Engineer: Which surface of the target, the small ribosomal subunit protein bS6 from Clostridia, does this minibinder cover?

The target sequence: MDKYEILYIIRCDVEDDRKNAIVEKFENLVGTLGGTVDTLDKWGLKKFAYEIGKQNEGYYVLMNVTCSKEAQAEIDRQMRNDETILRQMIIKK

The starting binder: SKEEAEKILIKLQEKLKKKKPKKDEEAAEKELIKVAKEVFEELKDIISFEEALELFLKYKDEFSKVIKKYLGLEMKSKAEFALFLEDAYNQ

Predicted structure:
């Protein structure tokens, strides 16, 4: 088990209730994969330096998690396949 | 290596000294991406992008000090820093 930073960006054009559901989805996914969410920090809306997917801003969420290498890879895969996630970055601490 | 990180840091600092203070965060972020791209281009024959990314993350505190000093940007996490470096590489 190692510590990871998972920063992901939700499309700004989804409603707040759906944004909250997305955050809960990935928080629960960490637990389902045998990890723990050490901290979850909603940075909120932030403008991009360069446009992403025809969007000029997105909703940033930082999770600090403790999980296996396999778990973080599966989280990354599910984020890549989720159309509401514009971008993600997972860095081992 | 530490020596390679020092070369990158010196290059970054030299380029940032020539820049005017940022007016807003977006403008400062664009400038960071531009300067990082210039540094990568100048050092591409010495180190790979993967090596540079590893060094930037390993020495994040030192790079963050220089970036904050000249651009006023506060890097809040390693993941955020990695996003900017990825943008610089793909520009």
């Amino acid at each position: 088990m190692d510590k990871y930073e998972i920063l992901y960006i939700i499309r700004c054009d989804v409603e707040d209730d759906r944004k909250n559901a997305i955050v809960e989805k990935f928080e629960n996914l960490v637990g389902t994969l045998g990890g723990t969410v050490d901290t979850l920090d909603k940075w909120g809306l932030k403008k991009f330096a360069y446009e992403i997917g025809k969007q000029n801003e997105g909703y940033y969420v930082l999770m600090n998690v403790t999980c296996s290498k396999e778990a973080q890879a599966e989280i990354d895969r599910q984020m890549r396949n989720d159309e509401t996630i514009l971008r993600q970055m997972i860095i081992k601490k | 290596s530490k020596e390679e990180a020092e070369k990158i840091l010196i290059k970054l600092q030299e380029k940032l000294k020539k820049k005017k203070p940022k007016k807003d965060e977006e403008a400062a972020e664009k400038e960071l991406i531009k300067v990082a791209k210039e540094v990568f281009e100048e050092l591409k024959d010495i180190i790979s992008f993967e090596e540079a990314l590893e060094l930037f993350l390993k020495y994040k505190d030192e790079f963050s000090k220089v970036i904050k000093k000249y651009l006023g940007l506060e890097m809040k996490s390693k993941a955020e820093f990695a996003l900017f470096l990825e943008d610089a590489y793909n520009q």

Analyst: It covers a sheet face bearing the target's Glu5, Leu7, Trp43, Lys46, Arg87, Met89 and Ile91, plus the loop around Tyr50, mainly using its second and fourth helices. All structures and outcomes here are computed predictions, untested by experiment. Each mutant is compared with the template, the best design so far.

Engineer: How does E26Q rank against the starting binder?

Analyst: Above it in predicted binding, so this mutant becomes the template. Glu26, in helix 2, only grazes the target's Lys47, Phe48 and Ala49. Gln26 hydrogen-bonds to the Phe48 backbone, plausibly because its amide can donate a hydrogen bond where a carboxylate cannot.

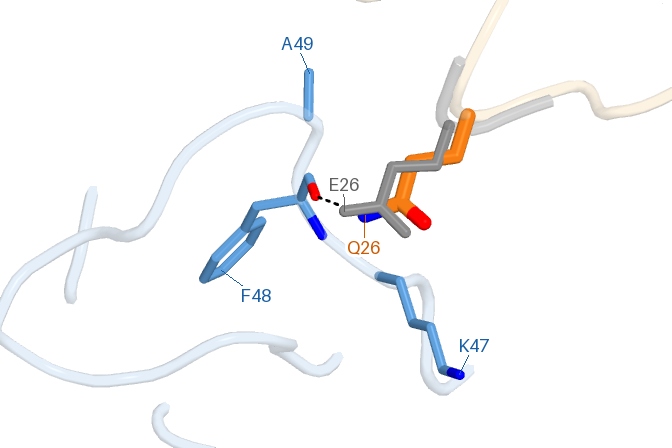
E26Q beside Lys47, Phe48 and Ala49, with the old side chain gray, the new one orange and target residues blue. Only one of the repeated predictions is pictured each time, with dashes for its possible hydrogen bonds; the text follows the consensus of the predictions, so the two can differ.

Engineer: Does L83E enhance binding?

Analyst: No, predicted binding falls sharply. Leu83, in helix 4, rests against the target's Leu7, Arg87 and Met89. Glutamate gains a salt bridge to Arg87 and a hydrogen bond to the target's Tyr60, but gives up Leu7 and Met89. The binder's Ala79 and Ala82 also leave Met89, and its Glu25 loses a salt bridge to Lys46. Polar bonds apparently cannot replace this hydrophobic packing.

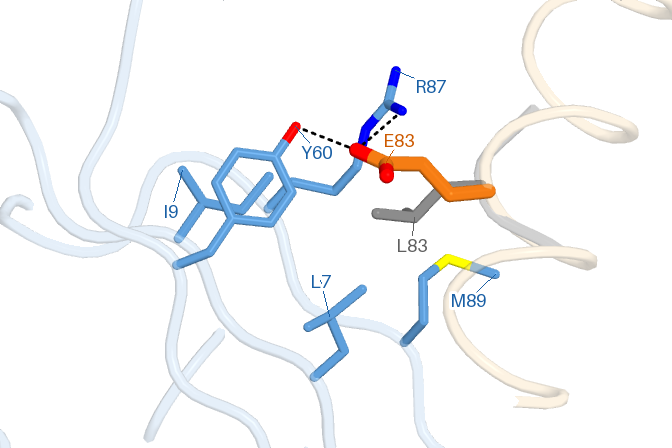
L83E among the target's Leu7, Tyr60, Arg87 and Met89.

Engineer: What does K60F do to the bound state?

Analyst: It is predicted to stabilise it, and the change is carried forward. Neither lysine nor phenylalanine at this helix 3 position makes a lasting contact with the target, so the interface doesn't explain the gain.

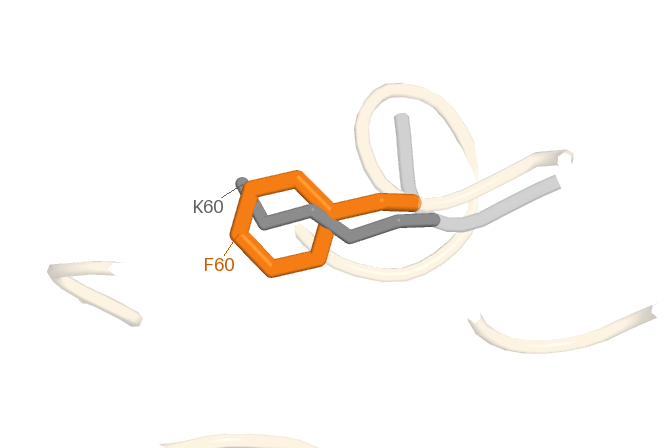
K60F, with no target residue near enough to draw.

Engineer: Where does L83M/E86K rank?

Analyst: About level in predicted binding, so the template stays. Met83 retains leucine's contacts and also reaches the target's Ile9 and Gln88. Lys86, also in helix 4, lies against Met89 but lacks glutamate's salt bridge to Arg87. A gain and a loss may be cancelling.

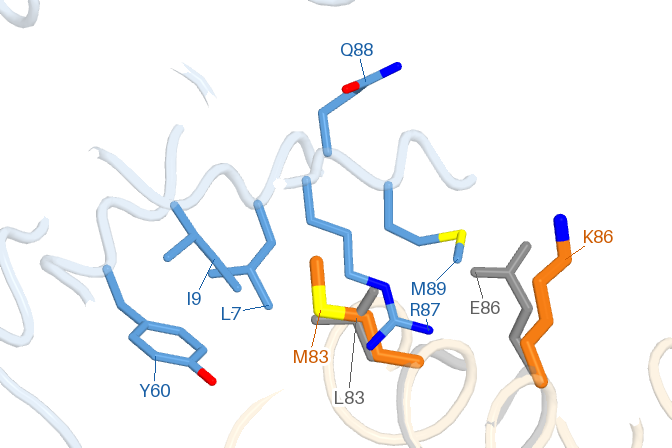
L83M/E86K near the target's Ile9, Arg87, Gln88 and Met89.

Engineer: Is binding enhanced by E25H/A82V?

Analyst: No, it is predicted to diminish. In helix 2, His25 hardly reaches the target's Lys46, with which glutamate forms a salt bridge. In helix 4, Val82 touches the target's Met89 and Ile91 as alanine does, but neighbouring Leu83 loses the target's Leu7. Either change could be responsible.

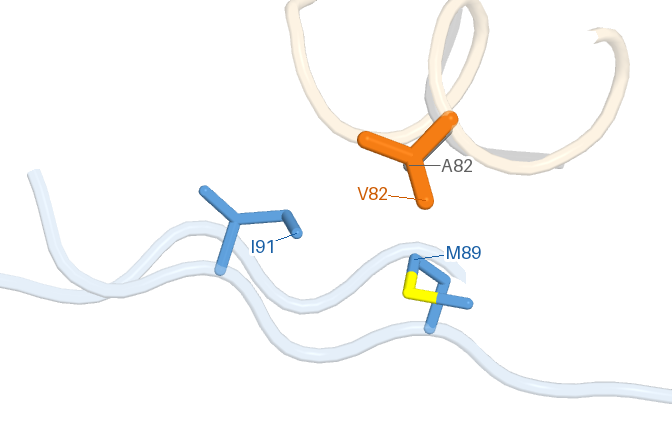
A82V beside the target's Met89 and Ile91.

Engineer: How does S77K affect the bound state?

Analyst: The prediction is a less stable complex. Ser77, in the loop before helix 4, sits against the target's Trp43. Lysine adds Glu5 and Leu62, and the binder's Gln26 and Ala79 gain contacts too, although its Gln91 leaves Tyr50. The cause is unclear, but touching more of the target need not help.

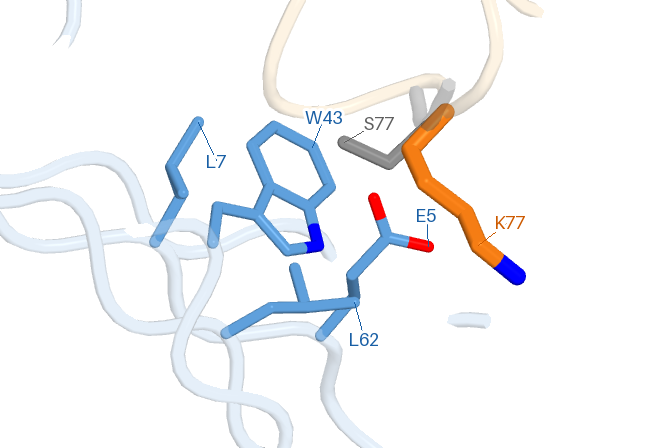
S77K near the target's Glu5, Trp43 and Leu62.

Engineer: How does D87G compare with the template?

Analyst: It falls below it in predicted binding. The binder's Asp87, in helix 4, forms a salt bridge with the target's Arg87, whereas glycine merely brushes Tyr50. The binder's Leu83 also lets go of Arg87, its backbone bonding to Tyr50, and Lys30 loses Tyr50. The charge pair probably holds this end in position, and glycine may loosen the helix as well.

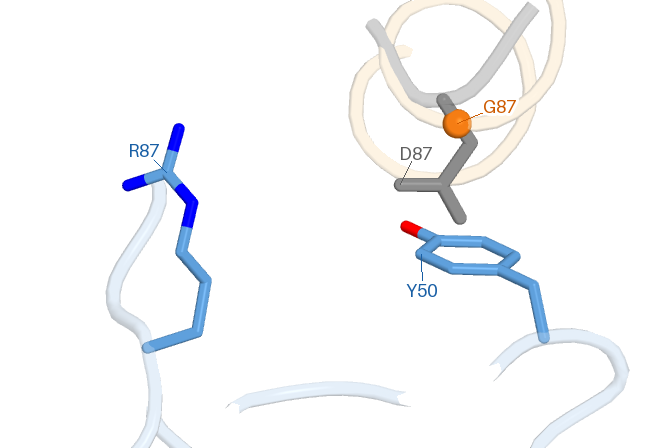
D87G with the target's Tyr50 and Arg87.

Engineer: Does L83S strengthen binding?

Analyst: No, it is expected to weaken it. Serine hydrogen-bonds to the target's Arg87 but offers none of leucine's packing. The binder's Ala79 and Ala82 again lose Met89, and Glu86 loses its salt bridge. Like glutamate, serine suggests that this position needs nonpolar bulk to seat the helix.

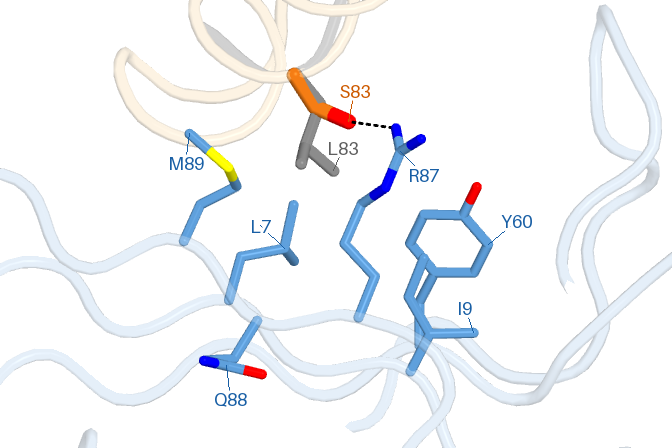
L83S among the target's Leu7, Arg87 and Met89.

Engineer: What is the impact of K30D/K76L on the bound state?

Analyst: A large predicted destabilisation. Lys30, in helix 2, lies along the target's Ala49 and Tyr50, while the shorter aspartate only skims Ala49. Leu76 preserves lysine's contact with the target's Trp43 from the binder's loop. The hydrogen bonds from Gln26 to the target's Phe48 and from the Leu83 backbone to its Arg87 both disappear. The contacts point toward Asp30, though the pair doesn't isolate it.

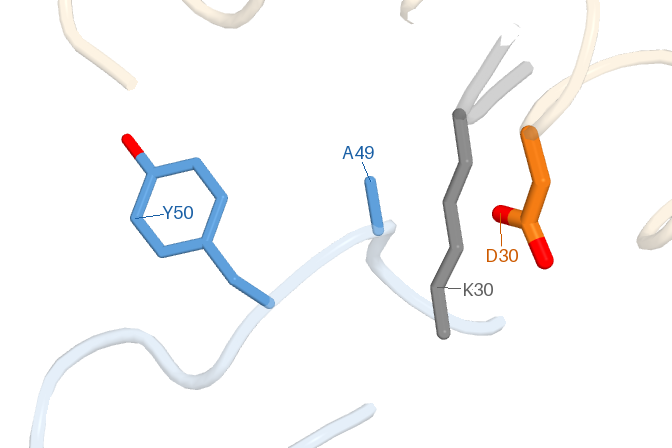
K30D beside the target's Ala49 and Tyr50.

Engineer: Where would you place A82N?

Analyst: Below the template in predicted binding. Asparagine still meets the target's Met89 and Ile91, but the binder's Lys78 loses Ile91 and Leu83 loses Leu7. That last loss also occurs in the mutant containing Val82, so larger side chains here may prop the helix off the sheet.

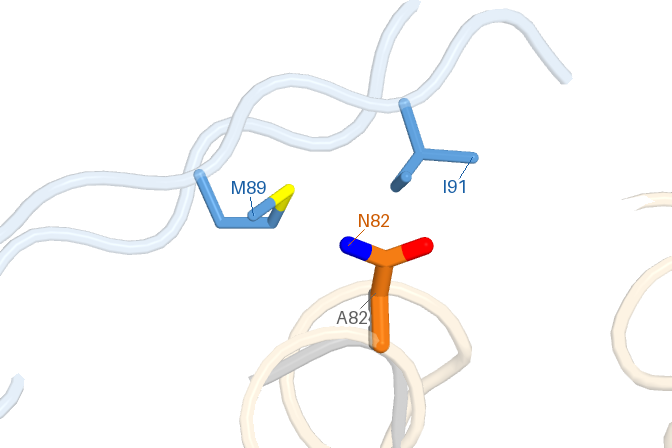
A82N against the target's Met89 and Ile91.

Engineer: Does I47M improve binding?

Analyst: No, predicted binding is essentially unaltered, and the change is not kept. This binder loop position has no persistent target contact with either side chain.

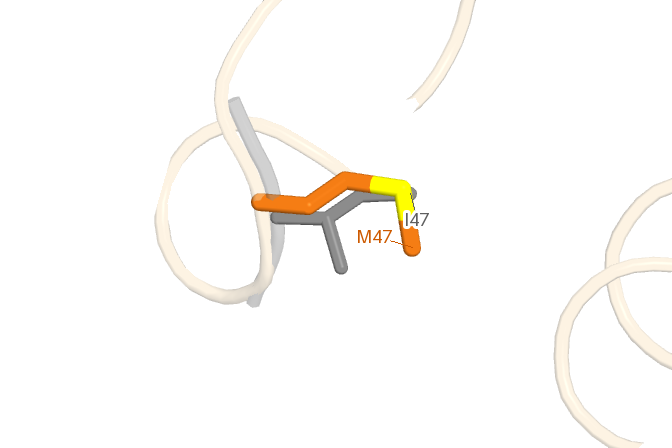
I47M, with no target residue close enough to show.

Engineer: How does the bound state respond to K30L?

Analyst: It is destabilised in the prediction. Leucine keeps the target's Ala49 but loses Tyr50, which the binder's Asp87 now contacts. Gln26 trades its hydrogen bond to Phe48 for packing on the target's Lys47. The mutant containing Asp30 loses that bond too, suggesting that lysine's long chain helps align helix 2 with the target loop.

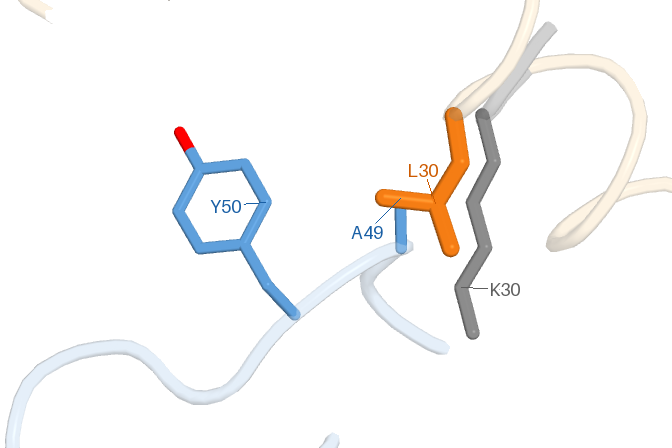
K30L next to the target's Ala49 and Tyr50.

Engineer: How does K22S rank?

Analyst: Level in predicted binding, so the template stands. Neither lysine nor serine in this binder loop consistently touches the target.

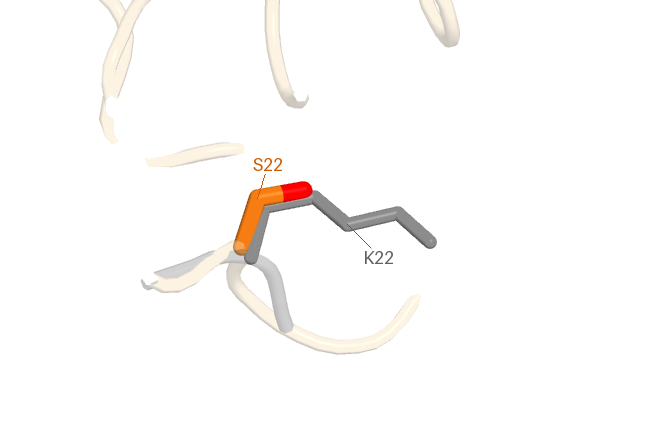
K22S, with no target residue within drawing range.

Engineer: Is binding enhanced by E29R/Q91D?

Analyst: No, it is predicted to be greatly diminished. Glu29, in helix 2, forms a salt bridge with the target's Lys46, and arginine puts a like charge there instead. At the binder's C-terminus, aspartate loses glutamine's contact with the target's Tyr50. The Leu83 backbone bond to Arg87 also goes. Repulsion is a likely contributor, but the two effects cannot be separated.

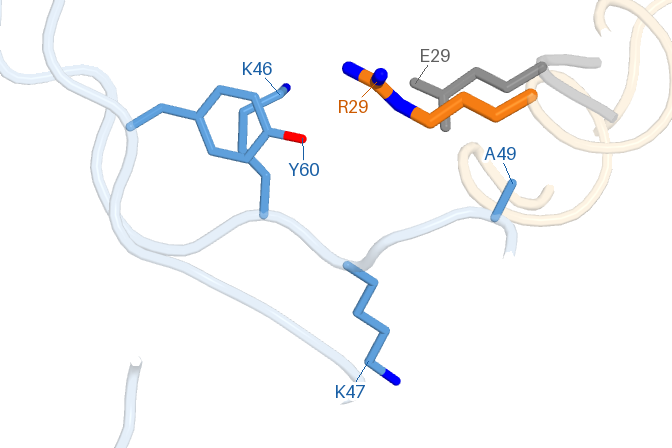
E29R near the target's Lys46, Lys47 and Ala49.

Engineer: What does F40L/L83M do to the bound state?

Analyst: It is predicted to stabilise it, making this the new template. Position 40, in helix 2, has no regular target contact before or after. The longer, flexible Met83 again adds the target's Ile9 and Gln88 to leucine's contacts, this time with the Glu86 salt bridge intact. That wider packing is an appealing explanation, but Leu40 may contribute, since neither change appears alone.

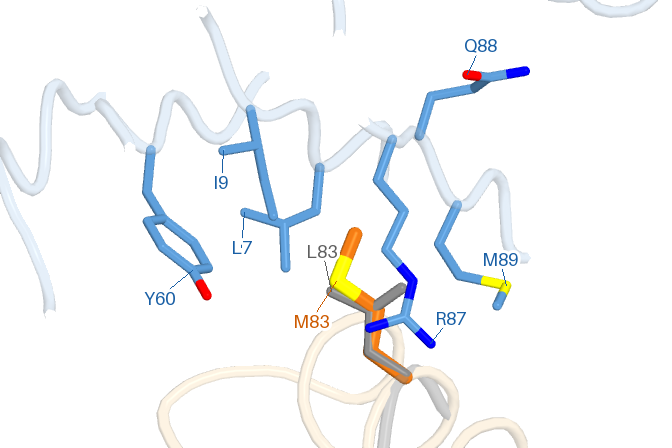
L83M among the target's Leu7, Ile9, Arg87, Gln88 and Met89.

Engineer: How does Q91R compare?

Analyst: Its predicted binding roughly matches the template's, so it is not adopted. Arginine at the binder's C-terminus leans on the target's Tyr50 just as glutamine does. Gln26 gains a contact with the target's Lys47, without evident benefit.

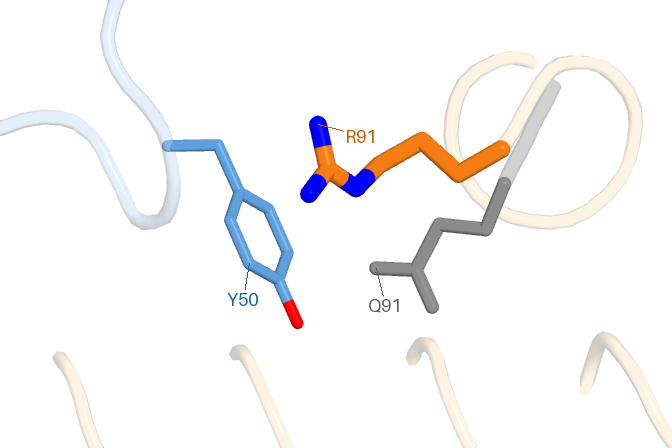
Q91R beside the target's Tyr50.

Engineer: Which design comes out best overall?

Analyst: The one carrying E26Q/F40L/K60F/L83M. Its predicted binding is far better than the starting binder's, and the interface is modelled with confidence.

Its sequence: SKEEAEKILIKLQEKLKKKKPKKDEQAAEKELIKVAKEVLEELKDIISFEEALELFLKYFDEFSKVIKKYLGLEMKSKAEFAMFLEDAYNQ

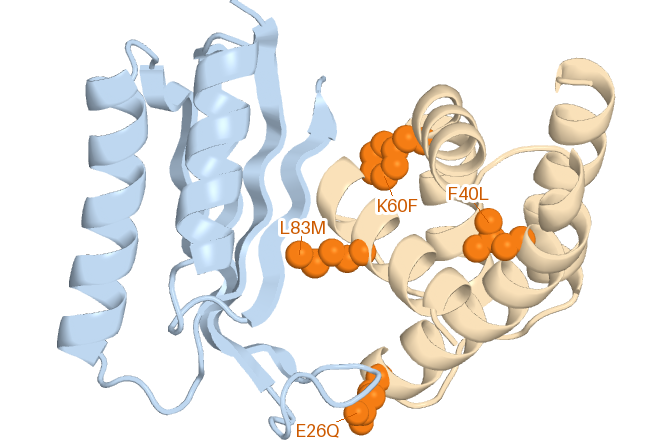
The final complex, with the target pale blue, the binder pale orange and side chains that differ from the start as orange spheres.

Engineer: So what does this target want from a binder?

Analyst: The predictions favor a hydrophobic centre flanked by complementary charges. Binder position 83 needs a sizeable nonpolar side chain, leucine or methionine, over the target's Leu7 and Met89, with small Ala79 and Ala82 alongside. The best design sets Glu25 and Glu29 against the target's Lys46, and Glu86 and Asp87 against its Arg87, though only Asp87 is probed alone. At the target loop, the predictions favor Gln26 bonding to the Phe48 backbone and Lys30 lying along Ala49 and Tyr50. Away from the interface, Phe60 is favored for reasons the contacts don't reveal.

They argue against glutamate or serine at binder position 83, lysine at 77, glycine at 87 and leucine at 30. Extra bulk at 82 and a positive charge facing the target's Lys46 also look best avoided.